The target is the 5-bromo-4-chloroindolyl phosphate hydrolysis protein of an unclassified Sporosarcina: MNPIKKFFARHAIMAPTSLFTWIFLTSSTSLNPLLGFAIGVGLYAGGNMTIKEIQLRSTLKQYGLGRSEYKHIEQQVIESKKKVKQLTNMYGQVRSIQAFRQVYDMAAKARKIIKIVQMNPRKFYQVESFFYAHLDSAVEITSKYGLLVNQPLKDTEIKIALQHTRETLADLNTEMERDLRNAVATDLEQLRMEIDFVDVTINKDKPLLESKGEHLNDRKTIR

The starting design is a minibinder of 94 residues: SLEALKEILEDEVLDYLDDIAGYDDPRYDIDNGQDNLIKEYGGDPAKADELEATVKSNAEFKAVLQEFKDDDQAQVDIVEAELAKVEAAIAALN

The predicted pose of the binder on its target:
Amino acid sequence: MNPIKKFFARHAIMAPTSLFTWIFLTSSTSLNPLLGFAIGVGLYAGGNMTIKEIQLRSTLKQYGLGRSEYKHIEQQVIESKKKVKQLTNMYGQVRSIQAFRQVYDMAAKARKIIKIVQMNPRKFYQVESFFYAHLDSAVEITSKYGLLVNQPLKDTEIKIALQHTRETLADLNTEMERDLRNAVATDLEQLRMEIDFVDVTINKDKPLLESKGEHLNDRKTIR
Amino acid sequence: SLEALKEILEDEVLDYLDDIAGYDDPRYDIDNGQDNLIKEYGGDPAKADELEATVKSNAEFKAVLQEFKDDDQAQVDIVEAELAKVEAAIAALN
Repeated sequence: MNPIKKFFARHAIMAPTSLFTWIFLTSSTSLNPLLGFAIGVGLYAGGNMTIKEIQLRSTLKQYGLGRSEYKHIEQQVIESKKKVKQLTNMYGQVRSIQAFRQVYDMAAKARKIIKIVQMNPRKFYQVESFFYAHLDSAVEITSKYGLLVNQPLKDTEIKIALQHTRETLADLNTEMERDLRNAVATDLEQLRMEIDFVDVTINKDKPLLESKGEHLNDRKTIR
Repeated sequence: SLEALKEILEDEVLDYLDDIAGYDDPRYDIDNGQDNLIKEYGGDPAKADELEATVKSNAEFKAVLQEFKDDDQAQVDIVEAELAKVEAAIAALN
């Protein structure tokens, strides 16, 4: 169920119920109108929380994840997007064409990995080292490179450190390429199936399309 | 879901557009360093190699910025095409 339908279903059911309850209690009893309002607000809030929990459980069932696992992965995606932004904000600090291309390539790969995990949270476990190590290292090494390249000194030691740091960026870029390959192995097939569903729907065929599924069977409906 | 896919694609477009706008940020304008070197080192043969290296690096850096801007715009065009298909499918289902 899409987020818009979940939002409208939740409020379409609970808002009229709460309003009717408040009017009925106020009209039919000697209750204080404030008490009737408080009871109505309580029913509205409680009902919305219950519907929200049911919708969350449906999402967790679709991906075969525990609540804690899903929330952790979601938080890692949020944190990683911030780190990618930090990385792209450092483009102007790296005064080397080679370093600039390396940082651009790493940021592009990081975006793709994060998108894959957003679309299929179970993929997180195939690219854990990206989230826990490689992206952080990319931000740290790029920051250190920026500090070194902006030193006013031109001595040999600084030049050697700059070269070593460029080589480290290239190695890290290679590690992120491996992370991206791990992330795309099966999930590319699922993305293609979702896009093909859109094409079939537009062409007025409504085949019984299989829902997204990453680990179990690409023929099965997860939802 | 189609709505979840739509949100992911919309966010991706916005991220690329933010980067494209960021390439025009004056902090990427390294010509200031070049102008200062021309003023400081102009007419000094001992510093001519350093000036030439800086000028070449600035020109190359600008070319790379334009290359990345063009690449990011190409990605925006691709993602917007896919977003249009998803939006049409959502409209057809509603």

The site is a helical surface where the target's Tyr91, Ile97, Phe100 and Tyr104 form a largely nonpolar patch. Arg101 adjoins it, while Lys85, Arg111 and Lys115 make a positively charged stretch leading to Gln118 and Met119. The binder's second helix covers the patch with Phe61, Val64, Leu65 and Phe68. Its first helix offers Glu12, Asp18 and Asp19 to the basic stretch, Tyr23 and Tyr28 to target Tyr91, and Leu5 and Ile8 to target Met119.

Nothing here was measured; every structure and outcome is a computed prediction. Each variant is made by swapping residues in the template, the best binder so far, and is compared with it.

Probably, p.Phe68Met leaves the binder holding the target less tightly, according to the model. Binder Phe68 lies against target Phe100, Arg101 and Tyr104, whereas with methionine the binder cannot be placed reliably. Methionine is also nonpolar, so the loss suggests that this surface prefers a broad, rigid ring to a flexible chain.

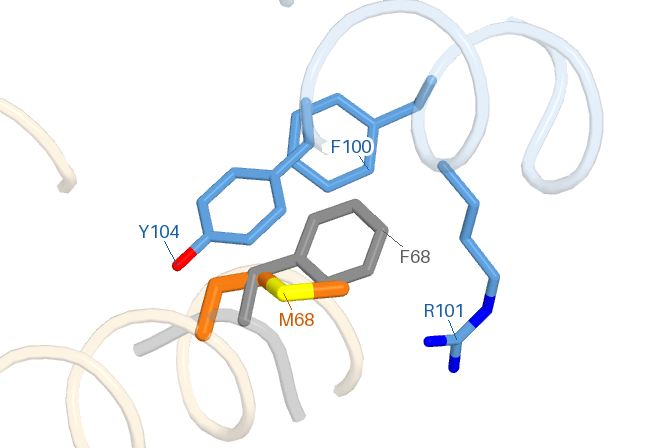
The p.Phe68Met swap, with the old side chain in gray, the new one in orange, and target Phe100, Arg101 and Tyr104 in blue. Each close-up shows one of several predicted models, with close polar atoms joined by dashes; a bond that most other predictions lack is treated as absent in the text.

The p.Leu65Asn form of the binder is predicted to grip the target far less tightly. Leu65 rests on target Phe100, and no dependable arrangement of the two proteins emerges once it becomes asparagine. The side chains are similar in size, but an amide pressed against a phenyl ring would presumably shed water without finding good hydrogen bonds in return.

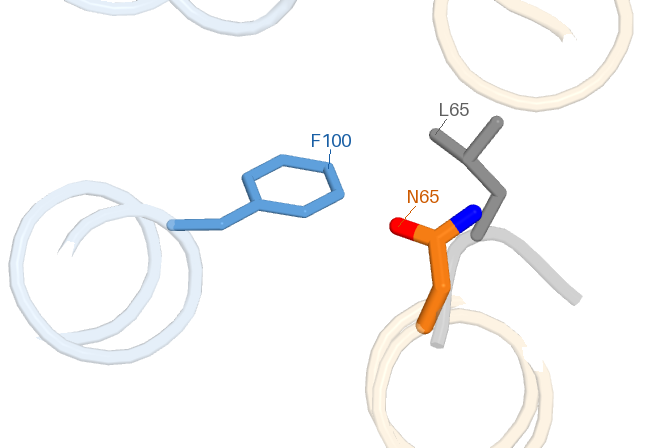
The p.Leu65Asn swap beside target Phe100, overlaid on the template's pose.

In the p.Glu50Tyr variant, the modelled interaction with the target is weakened. Glu50, in the binder's second helix, has no lasting contact with the target, yet the tyrosine version docks uncertainly. The contacts do not explain this result.

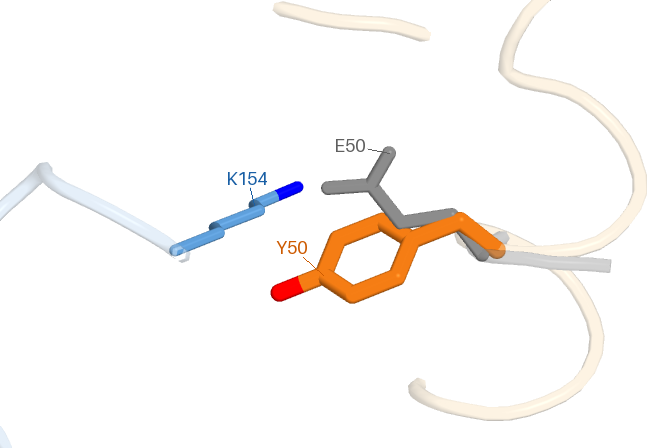
The p.Glu50Tyr swap with target Lys154, overlaid on the template's pose.

The p.Val64Asn swap is expected to leave the binder less tightly bound. Val64 nestles among target Ile97, Phe100 and Arg101, and asparagine there yields no trustworthy complex. As at position 65, the likely cost is a polar group placed where the target offers mostly hydrocarbon.

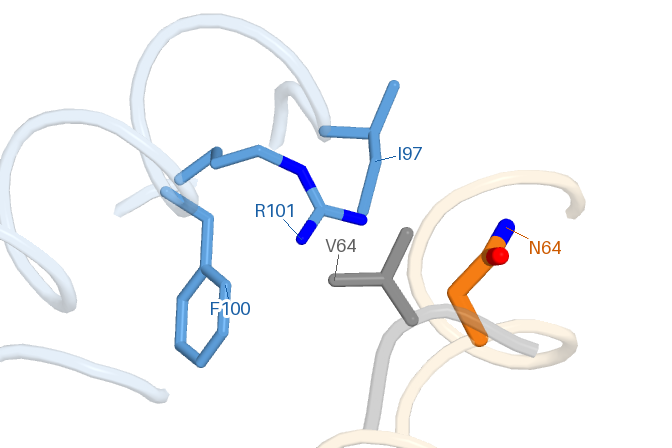
The p.Val64Asn swap among target Ile97, Phe100 and Arg101.

The p.Leu65Trp/p.Leu93Tyr form has a far looser computed grip on the target. Leu65 touches target Phe100, while Leu93, near the binder's end, has no regular partner; after the swaps the binder's position is unresolved. Tryptophan may be too bulky for the space that leucine fills, although the two swaps cannot be judged separately. The starting design is still the template.

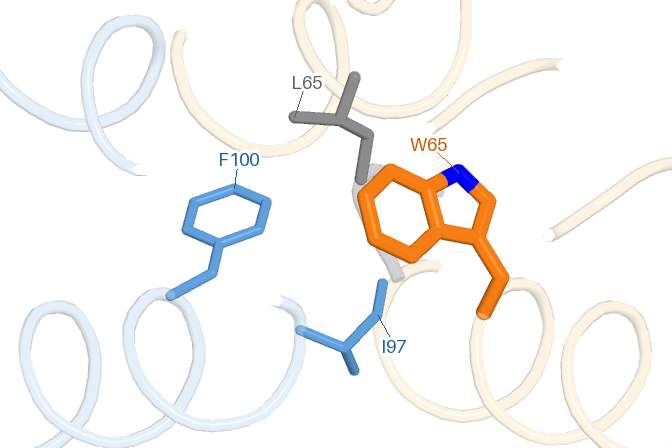
The p.Leu65Trp swap near target Ile97 and Phe100, overlaid on the template's pose.

In the p.Tyr23Phe variant, the predicted interaction is strengthened. Binder Tyr23 leans on target Tyr91 alone, but phenylalanine reaches both Tyr91 and Tyr104 as the binder shifts. Removing the hydroxyl plausibly lets the ring settle further into the aromatic patch. The gain comes despite the loss of a salt bridge between binder Asp19 and target Lys85, and this variant becomes the template.

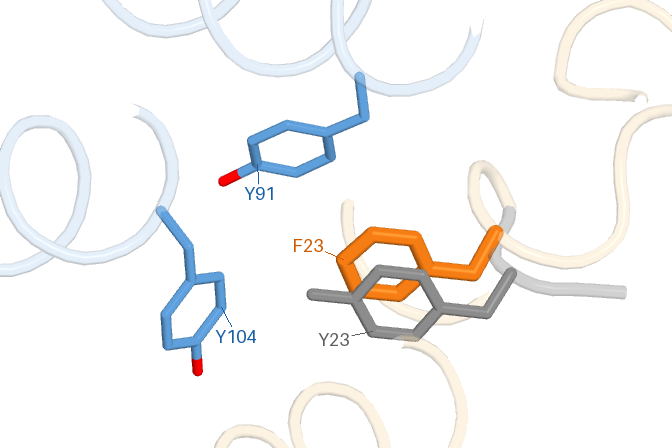
The p.Tyr23Phe swap with target Tyr91 and Tyr104.

By the model's estimate, p.Ile20Val leaves the binder far less tightly bound. Neither residue at this first-helix position keeps a contact with the target, but the binder moves, and its Glu82 loses a salt bridge to target Lys115. Isoleucine's extra carbon may help to support the binder's own fold, which would make the effect indirect.

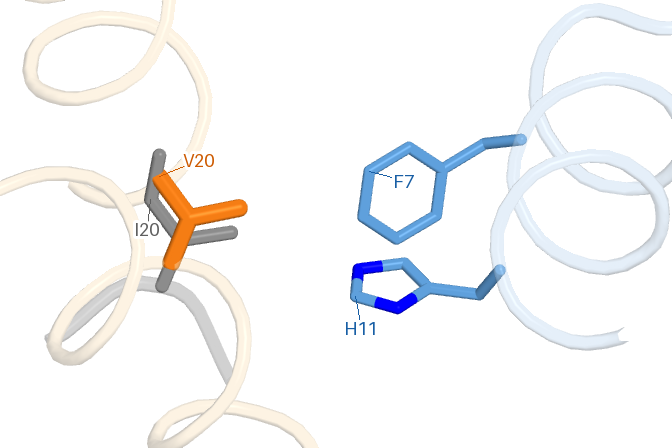
The p.Ile20Val swap with target Phe7 and His11, the template overlaid on the variant's pose.

The p.Thr54Ile form is predicted to grip the target about as tightly as the template. Position 54, in the second helix, has no persistent target partner with either side chain. The binder shifts and its Glu60 leaves target Ile97, apparently at little net cost. The swap is not carried forward.

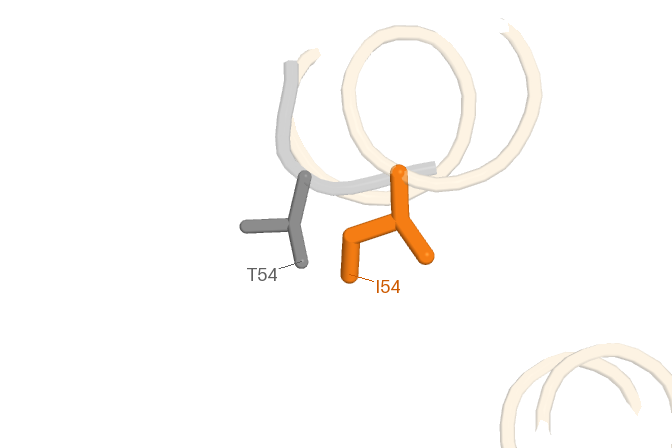
The p.Thr54Ile swap, with no target residue near enough to draw.

In the p.Asn32Leu/p.Phe68Asp variant, the computed interaction is greatly weakened. Asn32 has no stable contact with the target, whereas Phe68 meets target Phe100, Arg101 and Tyr104 and, in this template, also forms a backbone hydrogen bond with Tyr104. The variant has no well-defined docking. Aspartate might seem a good partner for Arg101, but it removes the ring and brings a charge to a nonpolar surface. That is the likelier cause, though a contribution from Leu32 cannot be excluded.

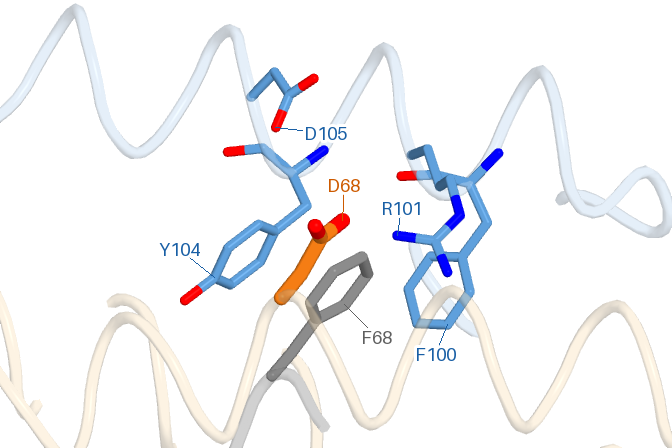
The p.Phe68Asp swap with target Phe100, Arg101, Tyr104 and Asp105, overlaid on the template's pose.

Probably, p.Asn36Gln/p.Glu67Met leaves the modelled binder less tightly attached. Position 36 stays clear of steady contact, but Glu67 had a salt bridge with target Arg101, and neutral methionine puts nothing in its place. As the binder shifts, its Asp15 gains packing and a backbone hydrogen bond with target Arg111, and its Asp19 hydrogen-bonds to target Tyr91. Meanwhile binder Ile8, Tyr16 and Glu60 part from target Gln118, Arg111 and Ile97, respectively. The missing charge pair is a reasonable suspect, but its effect is not isolated.

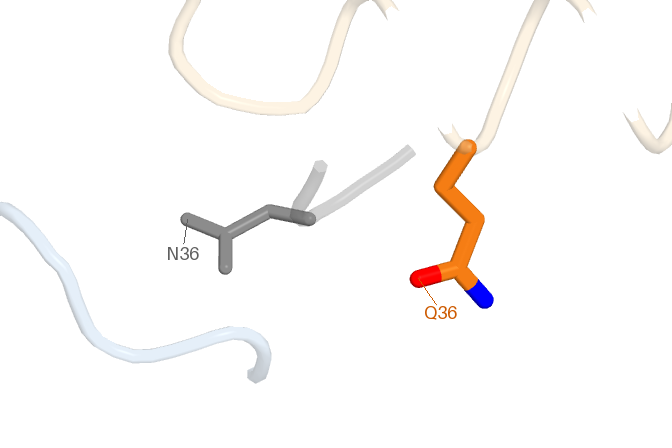
The p.Asn36Gln swap, the template overlaid on the variant's pose, with no target residue near enough to draw.

The p.Phe68Met form, now made on the template carrying Phe23, is again predicted to grip less tightly. This time methionine can be seen against the same target residues as the ring, Phe100, Arg101 and Tyr104, but the backbone hydrogen bond with Tyr104 is absent. Reaching the same neighbours is evidently not enough; the ring may fit them more closely and hold the helix in a better position.

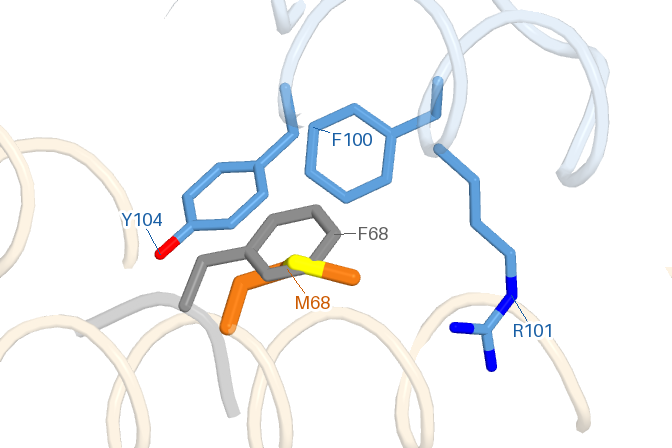
The p.Phe68Met swap against target Phe100, Arg101 and Tyr104.

In the p.Glu60Phe variant, the modelled interaction is greatly weakened. Glu60 lies against target Ile97, which might appear to invite a nonpolar partner, yet phenylalanine leaves the binder without a credible placement. Since that contact was lost at little cost with p.Thr54Ile, the trouble more probably lies in the added ring or the missing charge.

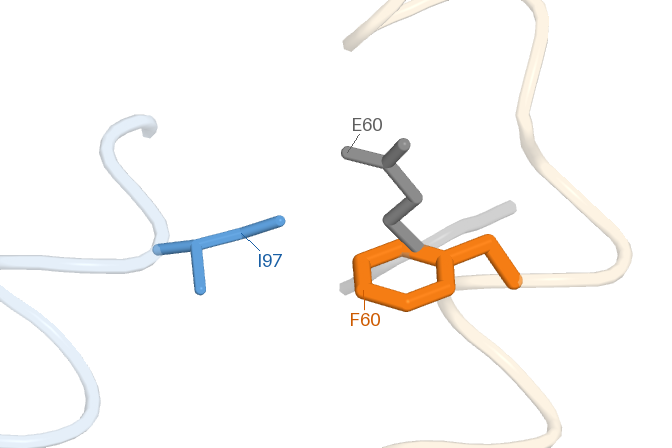
The p.Glu60Phe swap beside target Ile97, overlaid on the template's pose.

The p.Asp15Asn/p.Asp18Glu pair is expected to leave the binder less tightly bound. Asp15 grazes target Lys81 and Arg111, and asparagine brushes only Arg111. Glu18 keeps the salt bridge that Asp18 made with target Lys85, although the binder shifts. Either the loss of a negative charge beside this basic stretch or the longer reach of glutamate could be responsible.

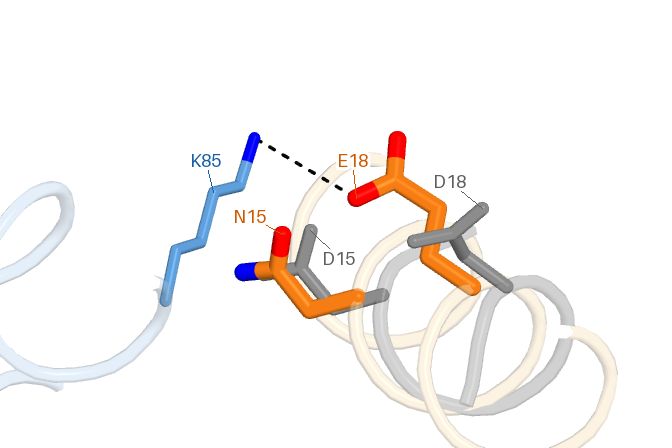
The p.Asp15Asn/p.Asp18Glu swaps with target Lys85, the template overlaid on the variant's pose.

The p.Phe23Tyr/p.Phe61Ala form has a far weaker predicted grip. In the template, Phe23 touches target Tyr91 and Tyr104, and Phe61 touches target Phe100; the variant cannot be positioned with any assurance. Restoring tyrosine undoes the earlier gain, but the starting design had that tyrosine and still formed a defined interface. Ala61 is the only difference from that design, which suggests that a methyl group covers too little of Phe100.

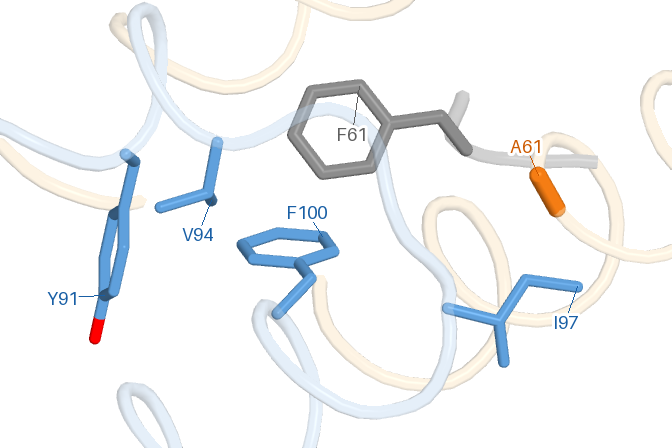
The p.Phe61Ala swap with target Tyr91, Val94, Ile97 and Phe100.

In the p.Leu5Gln/p.Asn36Asp variant, the computed interaction is strengthened. Leu5 only skims target Met119 in the template, whereas Gln5 lies against it, joined by binder Leu9. Glutamine may suit this edge because its methylene groups can touch methionine while its amide stays in water. Position 36 has no steady contact before or after, though an added negative charge could favor approach to a basic site. The credit cannot be divided, and both swaps enter the template.

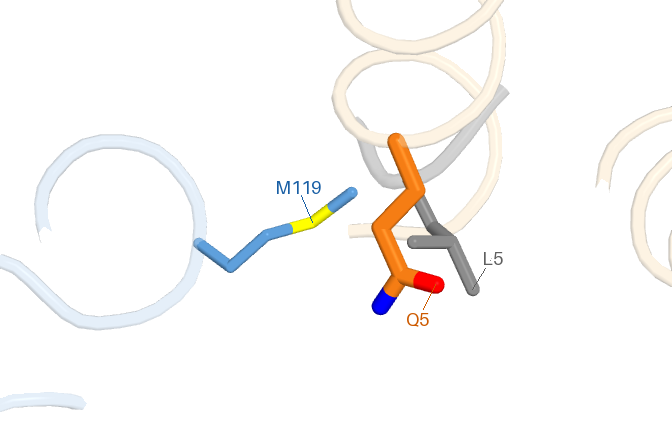
The p.Leu5Gln swap beside target Met119.

According to the model, p.Ile8Val/p.Glu12Lys leaves the binder far less tightly bound. Ile8 rests on target Gln118 and Met119, and Glu12 both lies along target Lys115 and forms a salt bridge with it. No reliable complex survives the swaps. Lysine would turn that attraction into repulsion, and valine offers less surface for packing, so both may contribute.

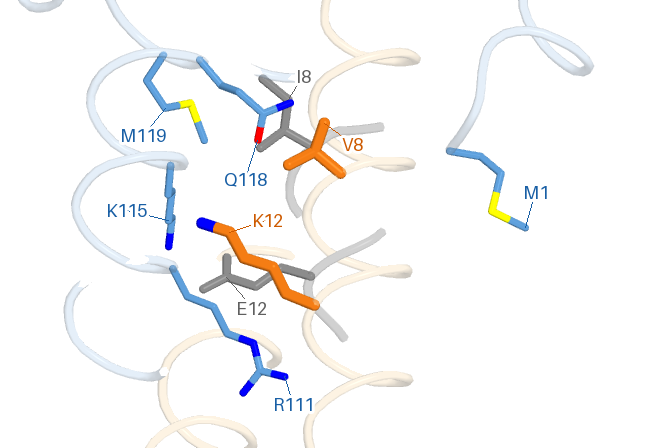
The p.Ile8Val/p.Glu12Lys swaps with target Met1, Arg111, Lys115, Gln118 and Met119, overlaid on the template's pose.

The p.Asp19Pro/p.Phe68Leu form is predicted to grip the target far less tightly. Asp19 pairs with target Arg111, and Phe68 occupies its place among target Phe100, Arg101 and Tyr104; with both replaced, the docking is indeterminate. Proline removes the charge and tends to disrupt a helix, while leucine lacks the flat aromatic face. With both helices altered, neither swap can be blamed alone.

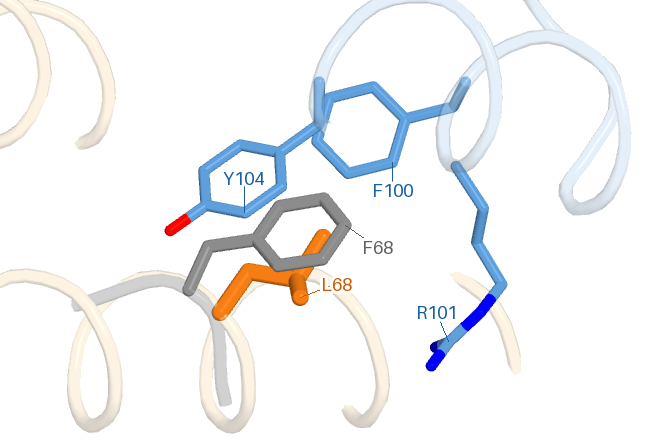
The p.Phe68Leu swap among target Phe100, Arg101 and Tyr104.

In the p.Pro26Leu variant, the modelled interaction is strengthened. Pro26 has no sustained target contact, and leucine makes only a light one with target Tyr91 and Gly92. The binder shifts, its Tyr28 leaving target Tyr91 and its Glu60 leaving target Ile97. So faint a new contact hardly explains the gain; replacing proline may also let the first helix take a more suitable shape near Phe23. The swap is kept.

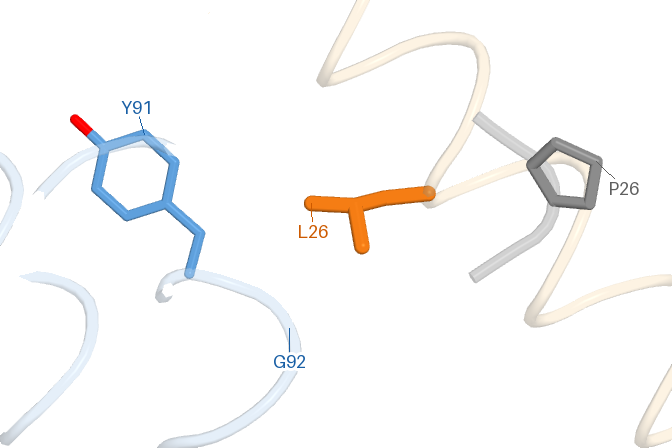
The p.Pro26Leu swap with target Tyr91 and Gly92, the template overlaid on the variant's pose.

The best design overall is p.Leu5Gln/p.Tyr23Phe/p.Pro26Leu/p.Asn36Asp, which has a confidently modelled interface and is predicted to bind far better than the starting design: SLEAQKEILEDEVLDYLDDIAGFDDLRYDIDNGQDDLIKEYGGDPAKADELEATVKSNAEFKAVLQEFKDDDQAQVDIVEAELAKVEAAIAALN

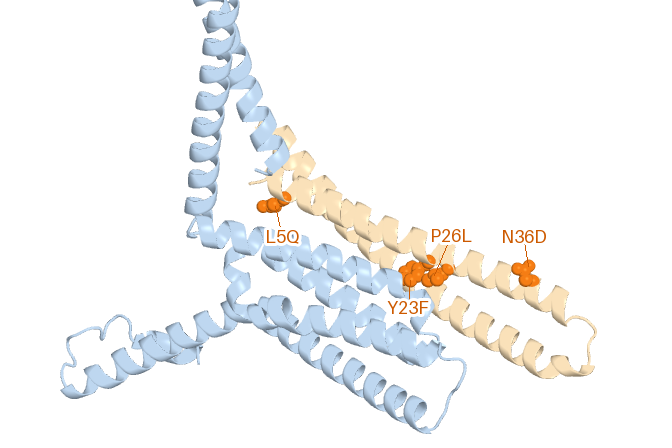
The whole final complex, with the target in pale blue, the binder in pale orange, and side chains that differ from the start as orange spheres.

The predictions favor, above all, a close nonpolar fit around target Phe100 and Tyr104. Binder Phe61, Val64, Leu65 and Phe68 supply it from the second helix, and Phe23 joins from the first, touching target Tyr91, Phe100 and Tyr104 in the final complex. Phenylalanine is preferred to tyrosine at position 23, to alanine at 61 and to methionine at 68, while positions 64 and 65 do better with aliphatic side chains than with asparagine.

Around this core, the favored design answers the target's positive charges with acids: binder Glu12 and Glu82 pair with Lys115, Asp18 with Lys85, Asp19 with Arg111, and Glu67 with Arg101. Binder Asp72 and Glu7 add hydrogen bonds to target Tyr104 and Asn2, respectively, and binder Ile8 and Leu9 cover target Met119. None of these positions was swapped alone, so their individual worth is uncertain. At the margins, the models prefer leucine to proline at 26, and Gln5 together with Asp36.

The predictions argue against polar or undersized residues in the core, against assuming that a larger ring will help at position 60 or 65, and, more tentatively, against neutralizing or reversing the acids that face the target. They also favor keeping binder Ile20 and Glu50, where a swap is costly even though neither holds a steady contact with the target.